Scientist: The surface this binder covers is helical, with a hydrophobic, aromatic patch at one end and charged residues at the other. It belongs to a TolC family protein from a Deltaproteobacteria bacterium.

The target sequence is: MILLLSALLSGPAAAAPGWTQILPLGVPQLAQGRPKPALIFGAPQLLGAAASTWAITEMREATFAGDVDRELNFRLISMGTVSFTAAFWFASVVESANHAEQAQAQAQAAMAWQSSRVELTSSVSER

The starting minibinder, 85 residues long, is: SLKVIIPLIIFIAALEEEEPLFMSTLYRKYGKDSPVVKFVKDLFKKILEYLYKLLPENPEEFVAQLAADADKDKDKDKDKDKDNN

Predicted complex (target, then binder):
């Protein structure tokens, strides 16, 4: 809890911690202060997780009842929904890492620009 | 990114756990010698073999590269250019 709050308080100014990039449900994009991408990646994962929970529950009930056909059908459905959830999770990890690299490059360029401005301002003021 | 290896490992572990349960269900429906059972068993094997090829071959090298990536993500905190001598 305290570590998470500390990461959130420092994250926008410095950059989201790199370990947040492997988190599911759009947390990486939220840690980057980006709610729209967090919804784009997080909502499919949440829906996929809910569908997977439902399918696994139905599968277990079919197993308990000895209904092999229903068990097989819900095993297939659960594999599909888990795979769908994982695909969006993989995409979220890649997207958040790419954004972090772009944000770092932009920050370095801004620092170089500011150093350049300071040199120009000093030169002008000597005149 | 090396960070995708973590979700990949979790997905592989889940698939390895599911394979025997799914095959048991298929065996009960179609019988051990069914072409369906043989096909699906081969498909699981091929998918797992493909996914294992995506993992790093050396776990020590993977951990070292994760540590290097963490240092890159944390270069504002300290470790990169000042203290690791």
């Amino acid at each position: 809890m305290i570590l998470l709050l500390s990461a959130l308080l420092s994250g926008p100014a410095a950059a989201a911690p790199g370990w947040t990039q492997i988190l599911p449900l759009g947390v990486p994009q939220l840690a980057q202060g980006r709610p729209k991408p967090a919804l784009i990646f997080g909502a499919p994962q949440l829906l996929g997780a809910a569908a997977s929970t439902w399918a696994i529950t139905e599968m277990r009930e079919a197993t308990f009842a000895g209904d092999v056909d229903r068990e097989l059908n819900f095993r297939l459905i659960s594999m599909g929904t888990v795979s769908f959830t994982a695909a969006f999770w993989f995409a979220s990890v890649v997207e958040s890492a790419n954004h972090a690299e772009q944000a770092q490059a932009q920050a370095q360029a801004a620092m170089a620009w500011q150093s350049s401005r300071v040199e120009l301002t000093s030169s002008v003021s000597e005149r | 990114s090396l960070k995708v290896i973590i979700p990949l490992i979790i997905f592989i572990a889940a698939l390895e756990e599911e394979e025997p349960l799914f095959m048991s269900t298929l065996y009960r429906k179609y019988g051990k010698d069914s072409p369906v059972v043989k096909f699906v068993k081969d498909l699981f094997k091929k998918i797992l073999e493909y996914l294992y090829k995506l993992l790093p071959e050396n776990p020590e090298e993977f951990v070292a590269q994760l540590a290097a990536d963490a240092d890159k993500d944390k270069d504002k905190d300290k470790d990169k250019d000042k203290d690791n001598n």

Colleague: Every structure and binding effect here is computed by a prediction model, not measured. Each variant is compared with the parent sequence, the best design so far.

Scientist: What do P7E and E18V do in the binder's first helix?

Colleague: The predicted effect is strongly negative. Binder Pro7 lies against target Trp89 and Phe90, and binder Glu18 forms a salt bridge with target Arg75. The variant cannot be placed reliably. A charge beside those rings may be costly, but neither change is isolated.

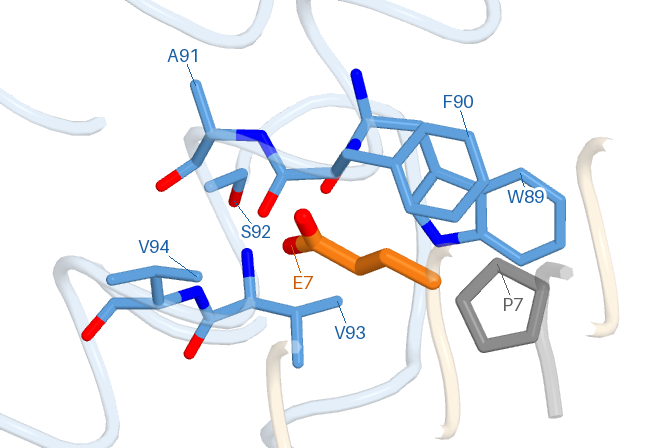
P7E overlaid on the parent pose near target Trp89 and Phe90, with the old side chain gray, the new orange and target residues blue. Only one of the repeated predictions is pictured each time, with dashes for its possible hydrogen bonds; only those that persist from model to model count as bonds in the text.

Scientist: What about L8I, F11Y and F22M?

Colleague: Predicted binding is greatly improved, and all three enter the parent sequence. Binder Ile8 meets target Phe90 more fully, while Tyr11 keeps target Ala86 and adds a hydrogen bond to Ser83, plausibly through its new hydroxyl. Binder Met22 loses target Leu72 but still covers Arg75, Leu76 and Met79.

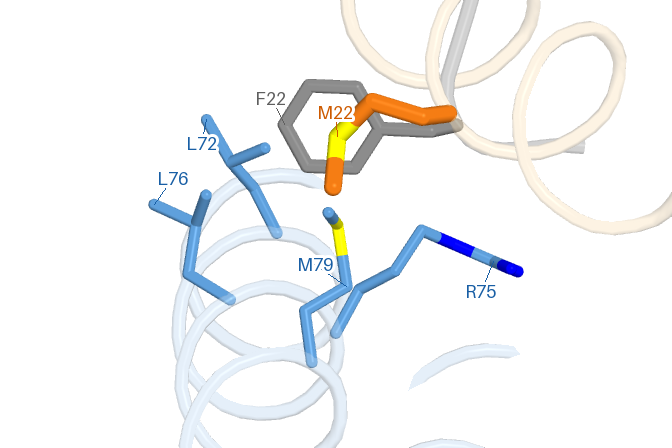
F22M among target Leu72, Arg75, Leu76 and Met79.

Scientist: And E18V, F44W and N85H?

Colleague: They are expected to hurt badly, leaving no dependable placement. Valine cannot pair with target Arg75, and tryptophan enlarges the second-helix residue touching target Met79. Binder Asn85 has no steady contact to lose.

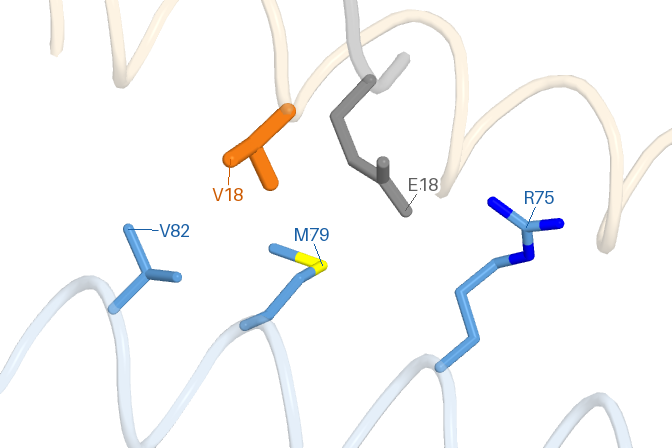
E18V overlaid on the parent pose near target Arg75, Met79 and Val82.

Scientist: How do K3R, L15I and R28M fare?

Colleague: They are predicted to be highly deleterious. In the parent, binder Lys3 touches target Gly18, Gln21 and Ile22, binder Leu15 grazes target Met79, and binder Arg28 pairs with target Glu71. Methionine cannot keep that salt bridge, but the variant's placement is uncertain.

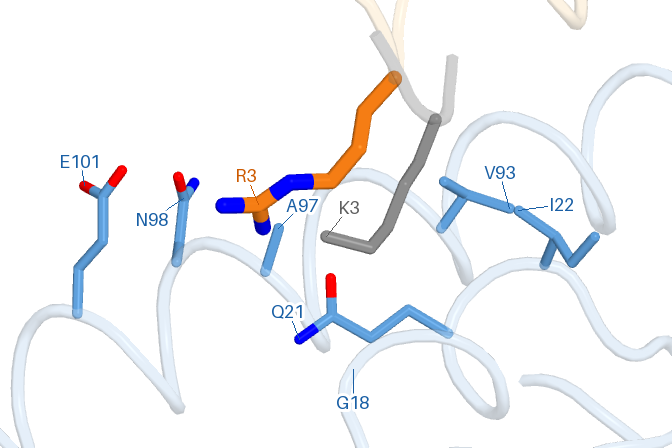
K3R overlaid on the parent pose near target Gly18, Gln21 and Ile22.

Scientist: What happens with A14Y and L21Q?

Colleague: They are predicted to boost binding, and both join the parent sequence. Binder Tyr14 reaches target Val82, where alanine has no steady contact. Binder Gln21 hydrogen-bonds to target Arg75, which leucine only brushes. Either the longer reach or the polar match could contribute.

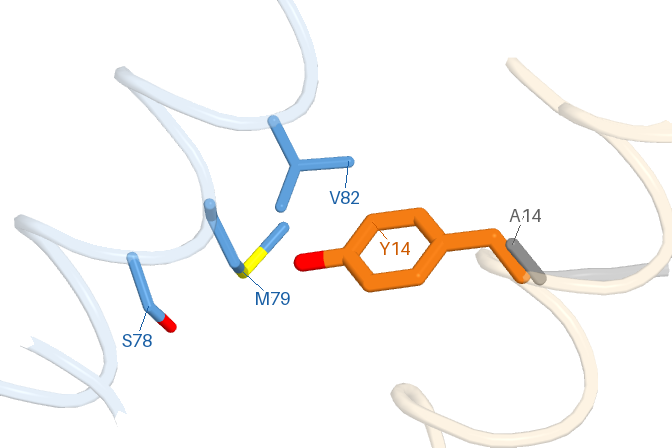
A14Y beside target Ser78, Met79 and Val82.

Scientist: And L26V with K29L?

Colleague: Predicted binding is reduced. The binder's shorter Val26 nearly loses target Leu72. Binder Leu29 still touches target Val68, Asp69 and Leu72, but lacks lysine's salt bridge to Asp69. Both losses may matter.

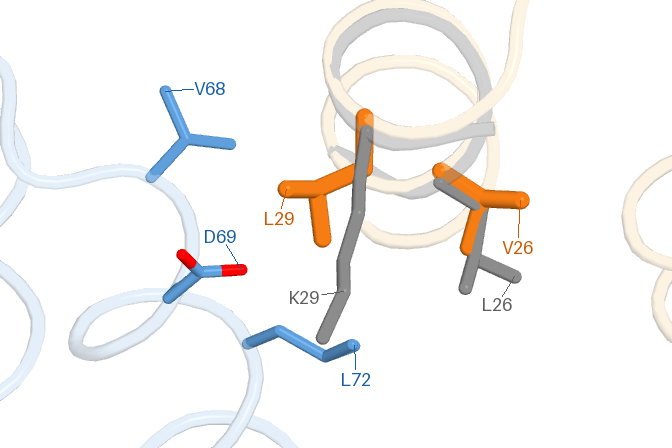
K29L and L26V near target Val68, Asp69 and Leu72.

Scientist: What of P7I, E18Q and R28E?

Colleague: The predicted effect is negative. Binder Ile7 adds contact with target Val93, but Gln18 trades the salt bridge to target Arg75 for a hydrogen bond. Binder Glu28 loses the pairing with target Glu71, and their like charges may repel.

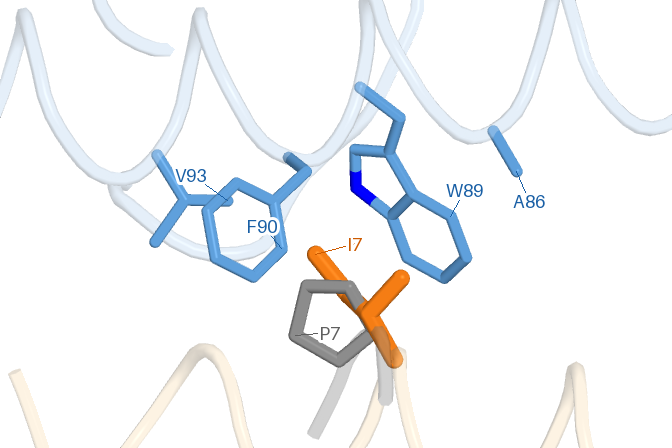
P7I among target Ala86, Trp89, Phe90 and Val93.

Scientist: How about Y11L and T25F?

Colleague: They are predicted to diminish binding sharply, and no reliable complex emerges. In the parent, binder Tyr11 hydrogen-bonds to target Ser83, and binder Thr25 to target Glu71 and Arg75. Neither new side chain can make those bonds, a plausible reason.

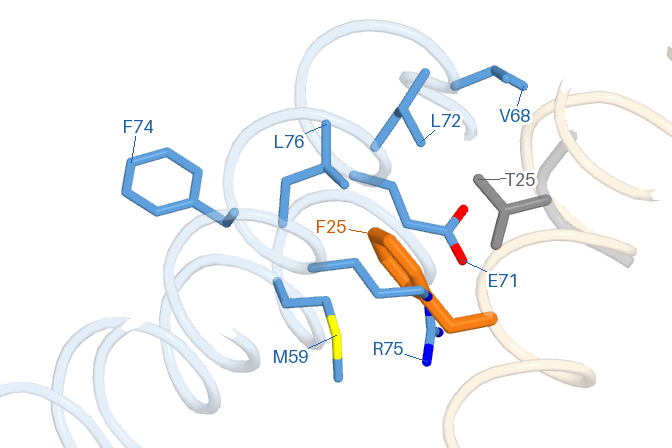
T25F overlaid on the parent pose near target Glu71, Leu72 and Arg75.

Scientist: And I6E with T25L?

Colleague: This pair is expected to hurt. Binder Glu6 scarcely reaches target Ile22, a hydrophobic partner for the original isoleucine. Binder Leu25 stays against target Glu71 and Leu72 but loses threonine's hydrogen bonds, and binder Gln21 loses its bond to target Arg75. Packing alone may serve this charged patch poorly.

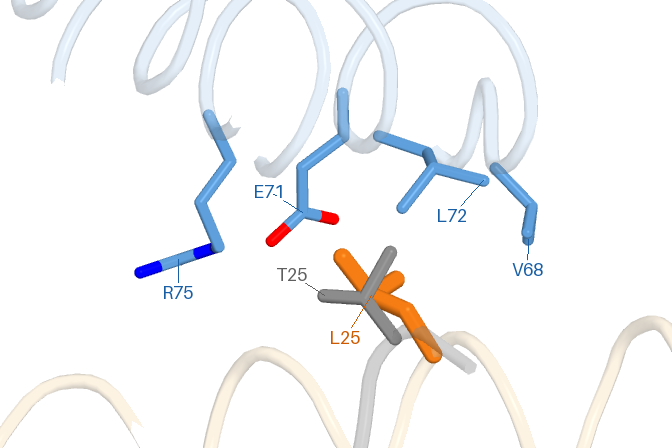
T25L beside target Val68, Glu71, Leu72 and Arg75.

Scientist: What do L15P and F44I do?

Colleague: Predicted binding is greatly reduced, with no trustworthy placement. Binder Phe44 rests on target Met79, which binder Leu15 only skims. Proline may distort the first helix, and isoleucine may not fill the ring's space.

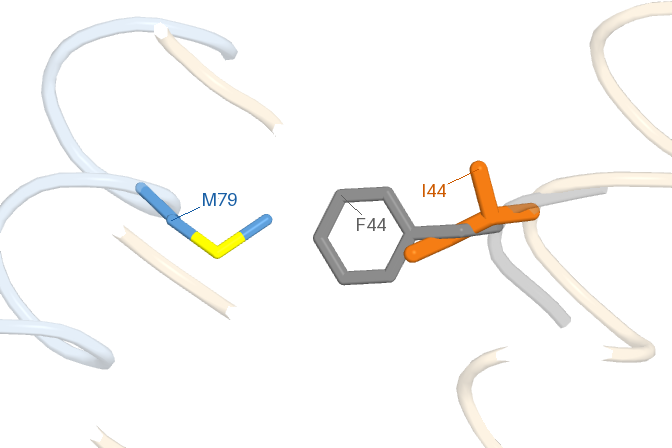
F44I overlaid on the parent pose near target Met79.

Scientist: And K3P with E18M?

Colleague: They are predicted to be neutral, so the parent sequence stays. Binder Pro3 keeps only target Gln21, while binder Met18 keeps target Met79 and loses Arg75. That salt bridge therefore seems dispensable here, perhaps because a long side chain still covers Met79.

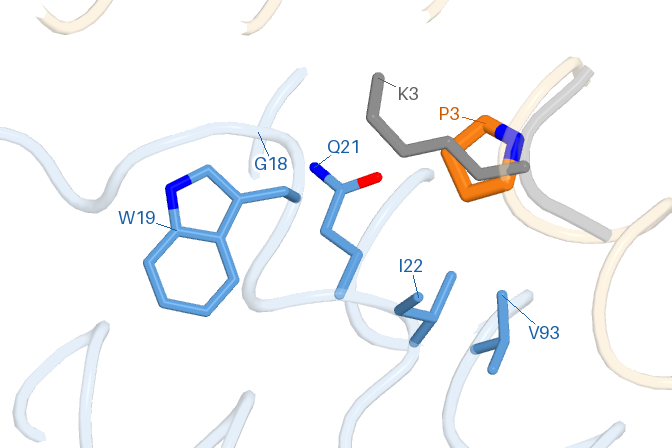
K3P near target Gly18, Trp19, Gln21 and Ile22.

Scientist: What about K3R, P7Y and Y30F?

Colleague: The predicted effect is severely negative, and the binder's position is unresolved. Tyrosine may crowd target Trp89 and Phe90, where compact proline fits. However, K3R also alters a contact residue and appears in an earlier poor variant. Binder Tyr30 only grazes target Leu72.

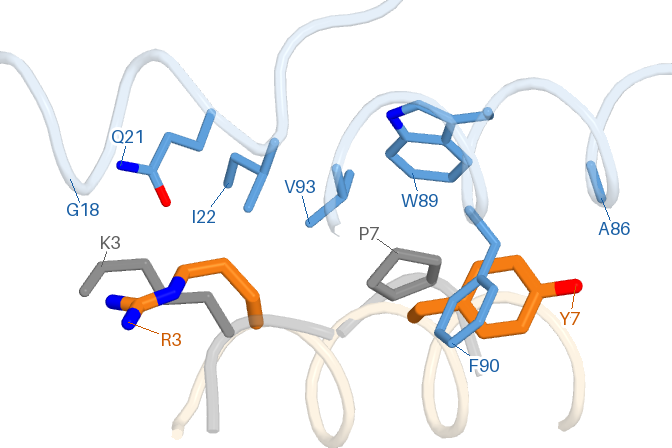
K3R and P7Y near target Gln21, Ile22, Trp89 and Phe90.

Scientist: How do I6R and L15F fare?

Colleague: They are predicted to be deleterious. Binder Arg6 still touches target Ile22, and Phe15 still just skims target Met79, so the local contacts explain little. Elsewhere, binder Glu18 and Arg28 lose packing against target Arg75 and Val68, respectively.

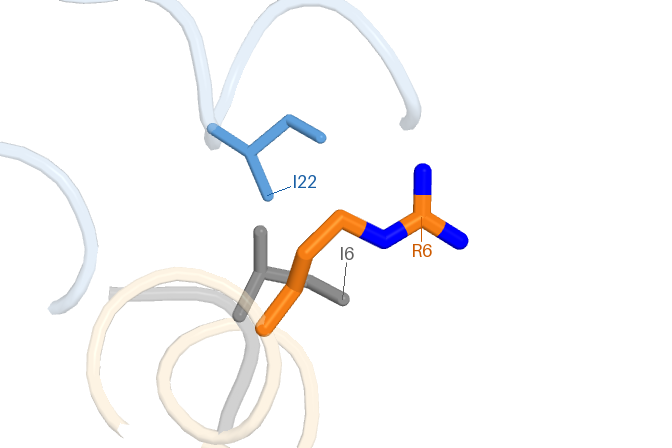
I6R beside target Ile22.

Scientist: And K3P, P7A and Y11F?

Colleague: They are expected to hurt greatly. Binder Pro3 again keeps only target Gln21, and Ala7 retains target Trp89 and Phe90. Binder Phe11 gains target Phe90 but loses the hydrogen bond to Ser83. Since K3P appears in a neutral variant, the missing hydroxyl or proline ring is the likelier cause.

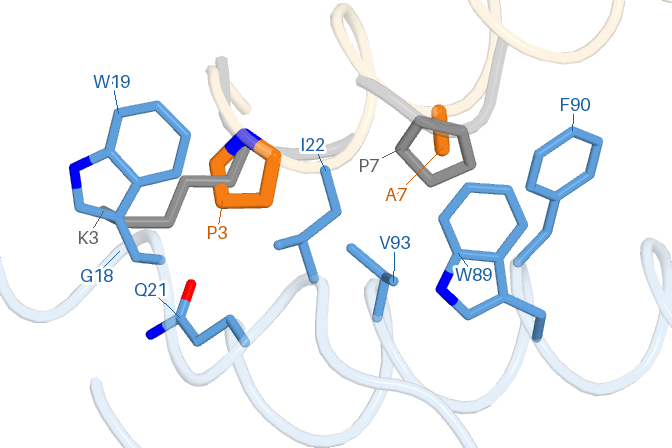
K3P and P7A near target Gln21, Ile22, Trp89 and Phe90.

Scientist: What follows from L26R and K76R?

Colleague: They are predicted to diminish binding markedly, with no credible docking. Binder Leu26 sits against target Leu72, where a charge is probably unwelcome. Binder Lys76, in the third helix, makes no steady target contact.

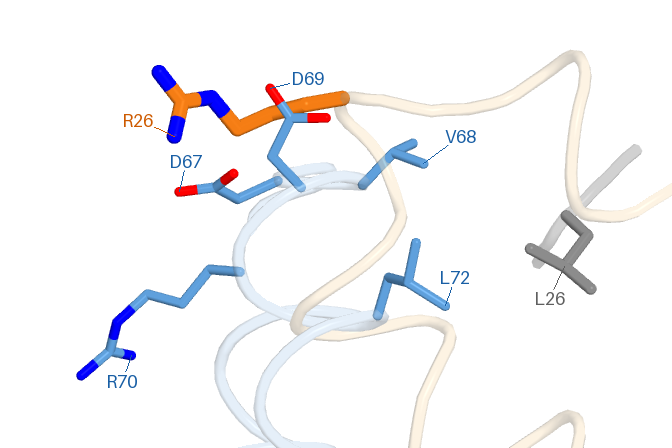
L26R overlaid on the parent pose near target Val68, Asp69 and Leu72.

Scientist: And K3F with I8V?

Colleague: Predicted binding is essentially unchanged, and neither is carried forward. Binder Phe3 exchanges target Gln21 for Trp19 while keeping Gly18 and Ile22. The binder's smaller Val8 still reaches target Phe90.

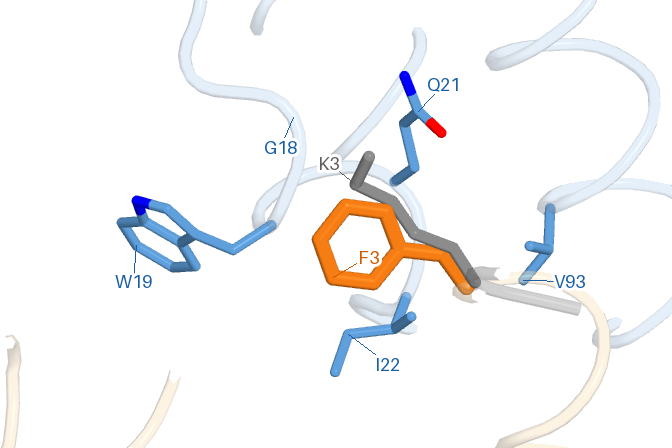
K3F near target Gly18, Trp19, Gln21 and Ile22.

Scientist: What about I10V, L15V and R28E?

Colleague: They are predicted to be strongly deleterious. Binder Val10 retains target Trp89, but Val15 loses its faint contact with target Met79, and Glu28 loses the salt bridge to target Glu71. Binder Thr25 also loses its hydrogen bond to target Arg75, suggesting a wider disturbance of the polar patch.

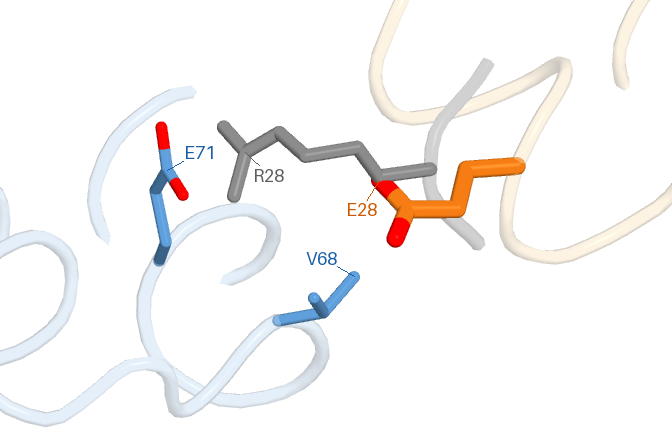
R28E beside target Val68 and Glu71.

Scientist: Which design is best overall?

Colleague: The one carrying L8I, F11Y, A14Y, L21Q and F22M. Its predicted binding is greatly improved over the start, and its interface is modelled with confidence.

Its sequence is: SLKVIIPIIIYIAYLEEEEPQMMSTLYRKYGKDSPVVKFVKDLFKKILEYLYKLLPENPEEFVAQLAADADKDKDKDKDKDKDNN

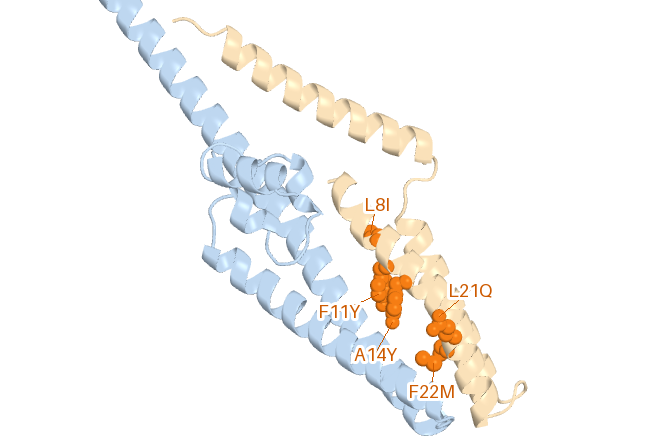
The whole final complex, with the target pale blue, the binder pale orange and side chains that differ from the start as orange spheres.

Scientist: What does this target want from a binder?

Colleague: The predictions favor a first helix whose chemistry follows the target surface, though changes come in groups, so individual roles are inferred. At the hydrophobic end, they favor nonpolar binder residues at 4, 6, 8 and 10, with Pro7 against target Trp89 and Phe90. In the middle, binder Tyr11 bonds to target Ser83, Tyr14 reaches target Val82, and Met22 and second-helix Phe44 cover target Met79.

At the charged end, they favor hydrogen bonds from binder Gln21 and Thr25 to target Arg75, Leu26 against target Leu72, and positive Arg28 and Lys29 opposite target Glu71 and Asp69. Binder position 3 appears to tolerate phenylalanine, and position 18 methionine. The predictions disfavor variants with charges at binder positions 6, 7 or 26, nonpolar replacements at 11 or 25, valine at 18, proline at 15, or no positive charge at 28 or 29.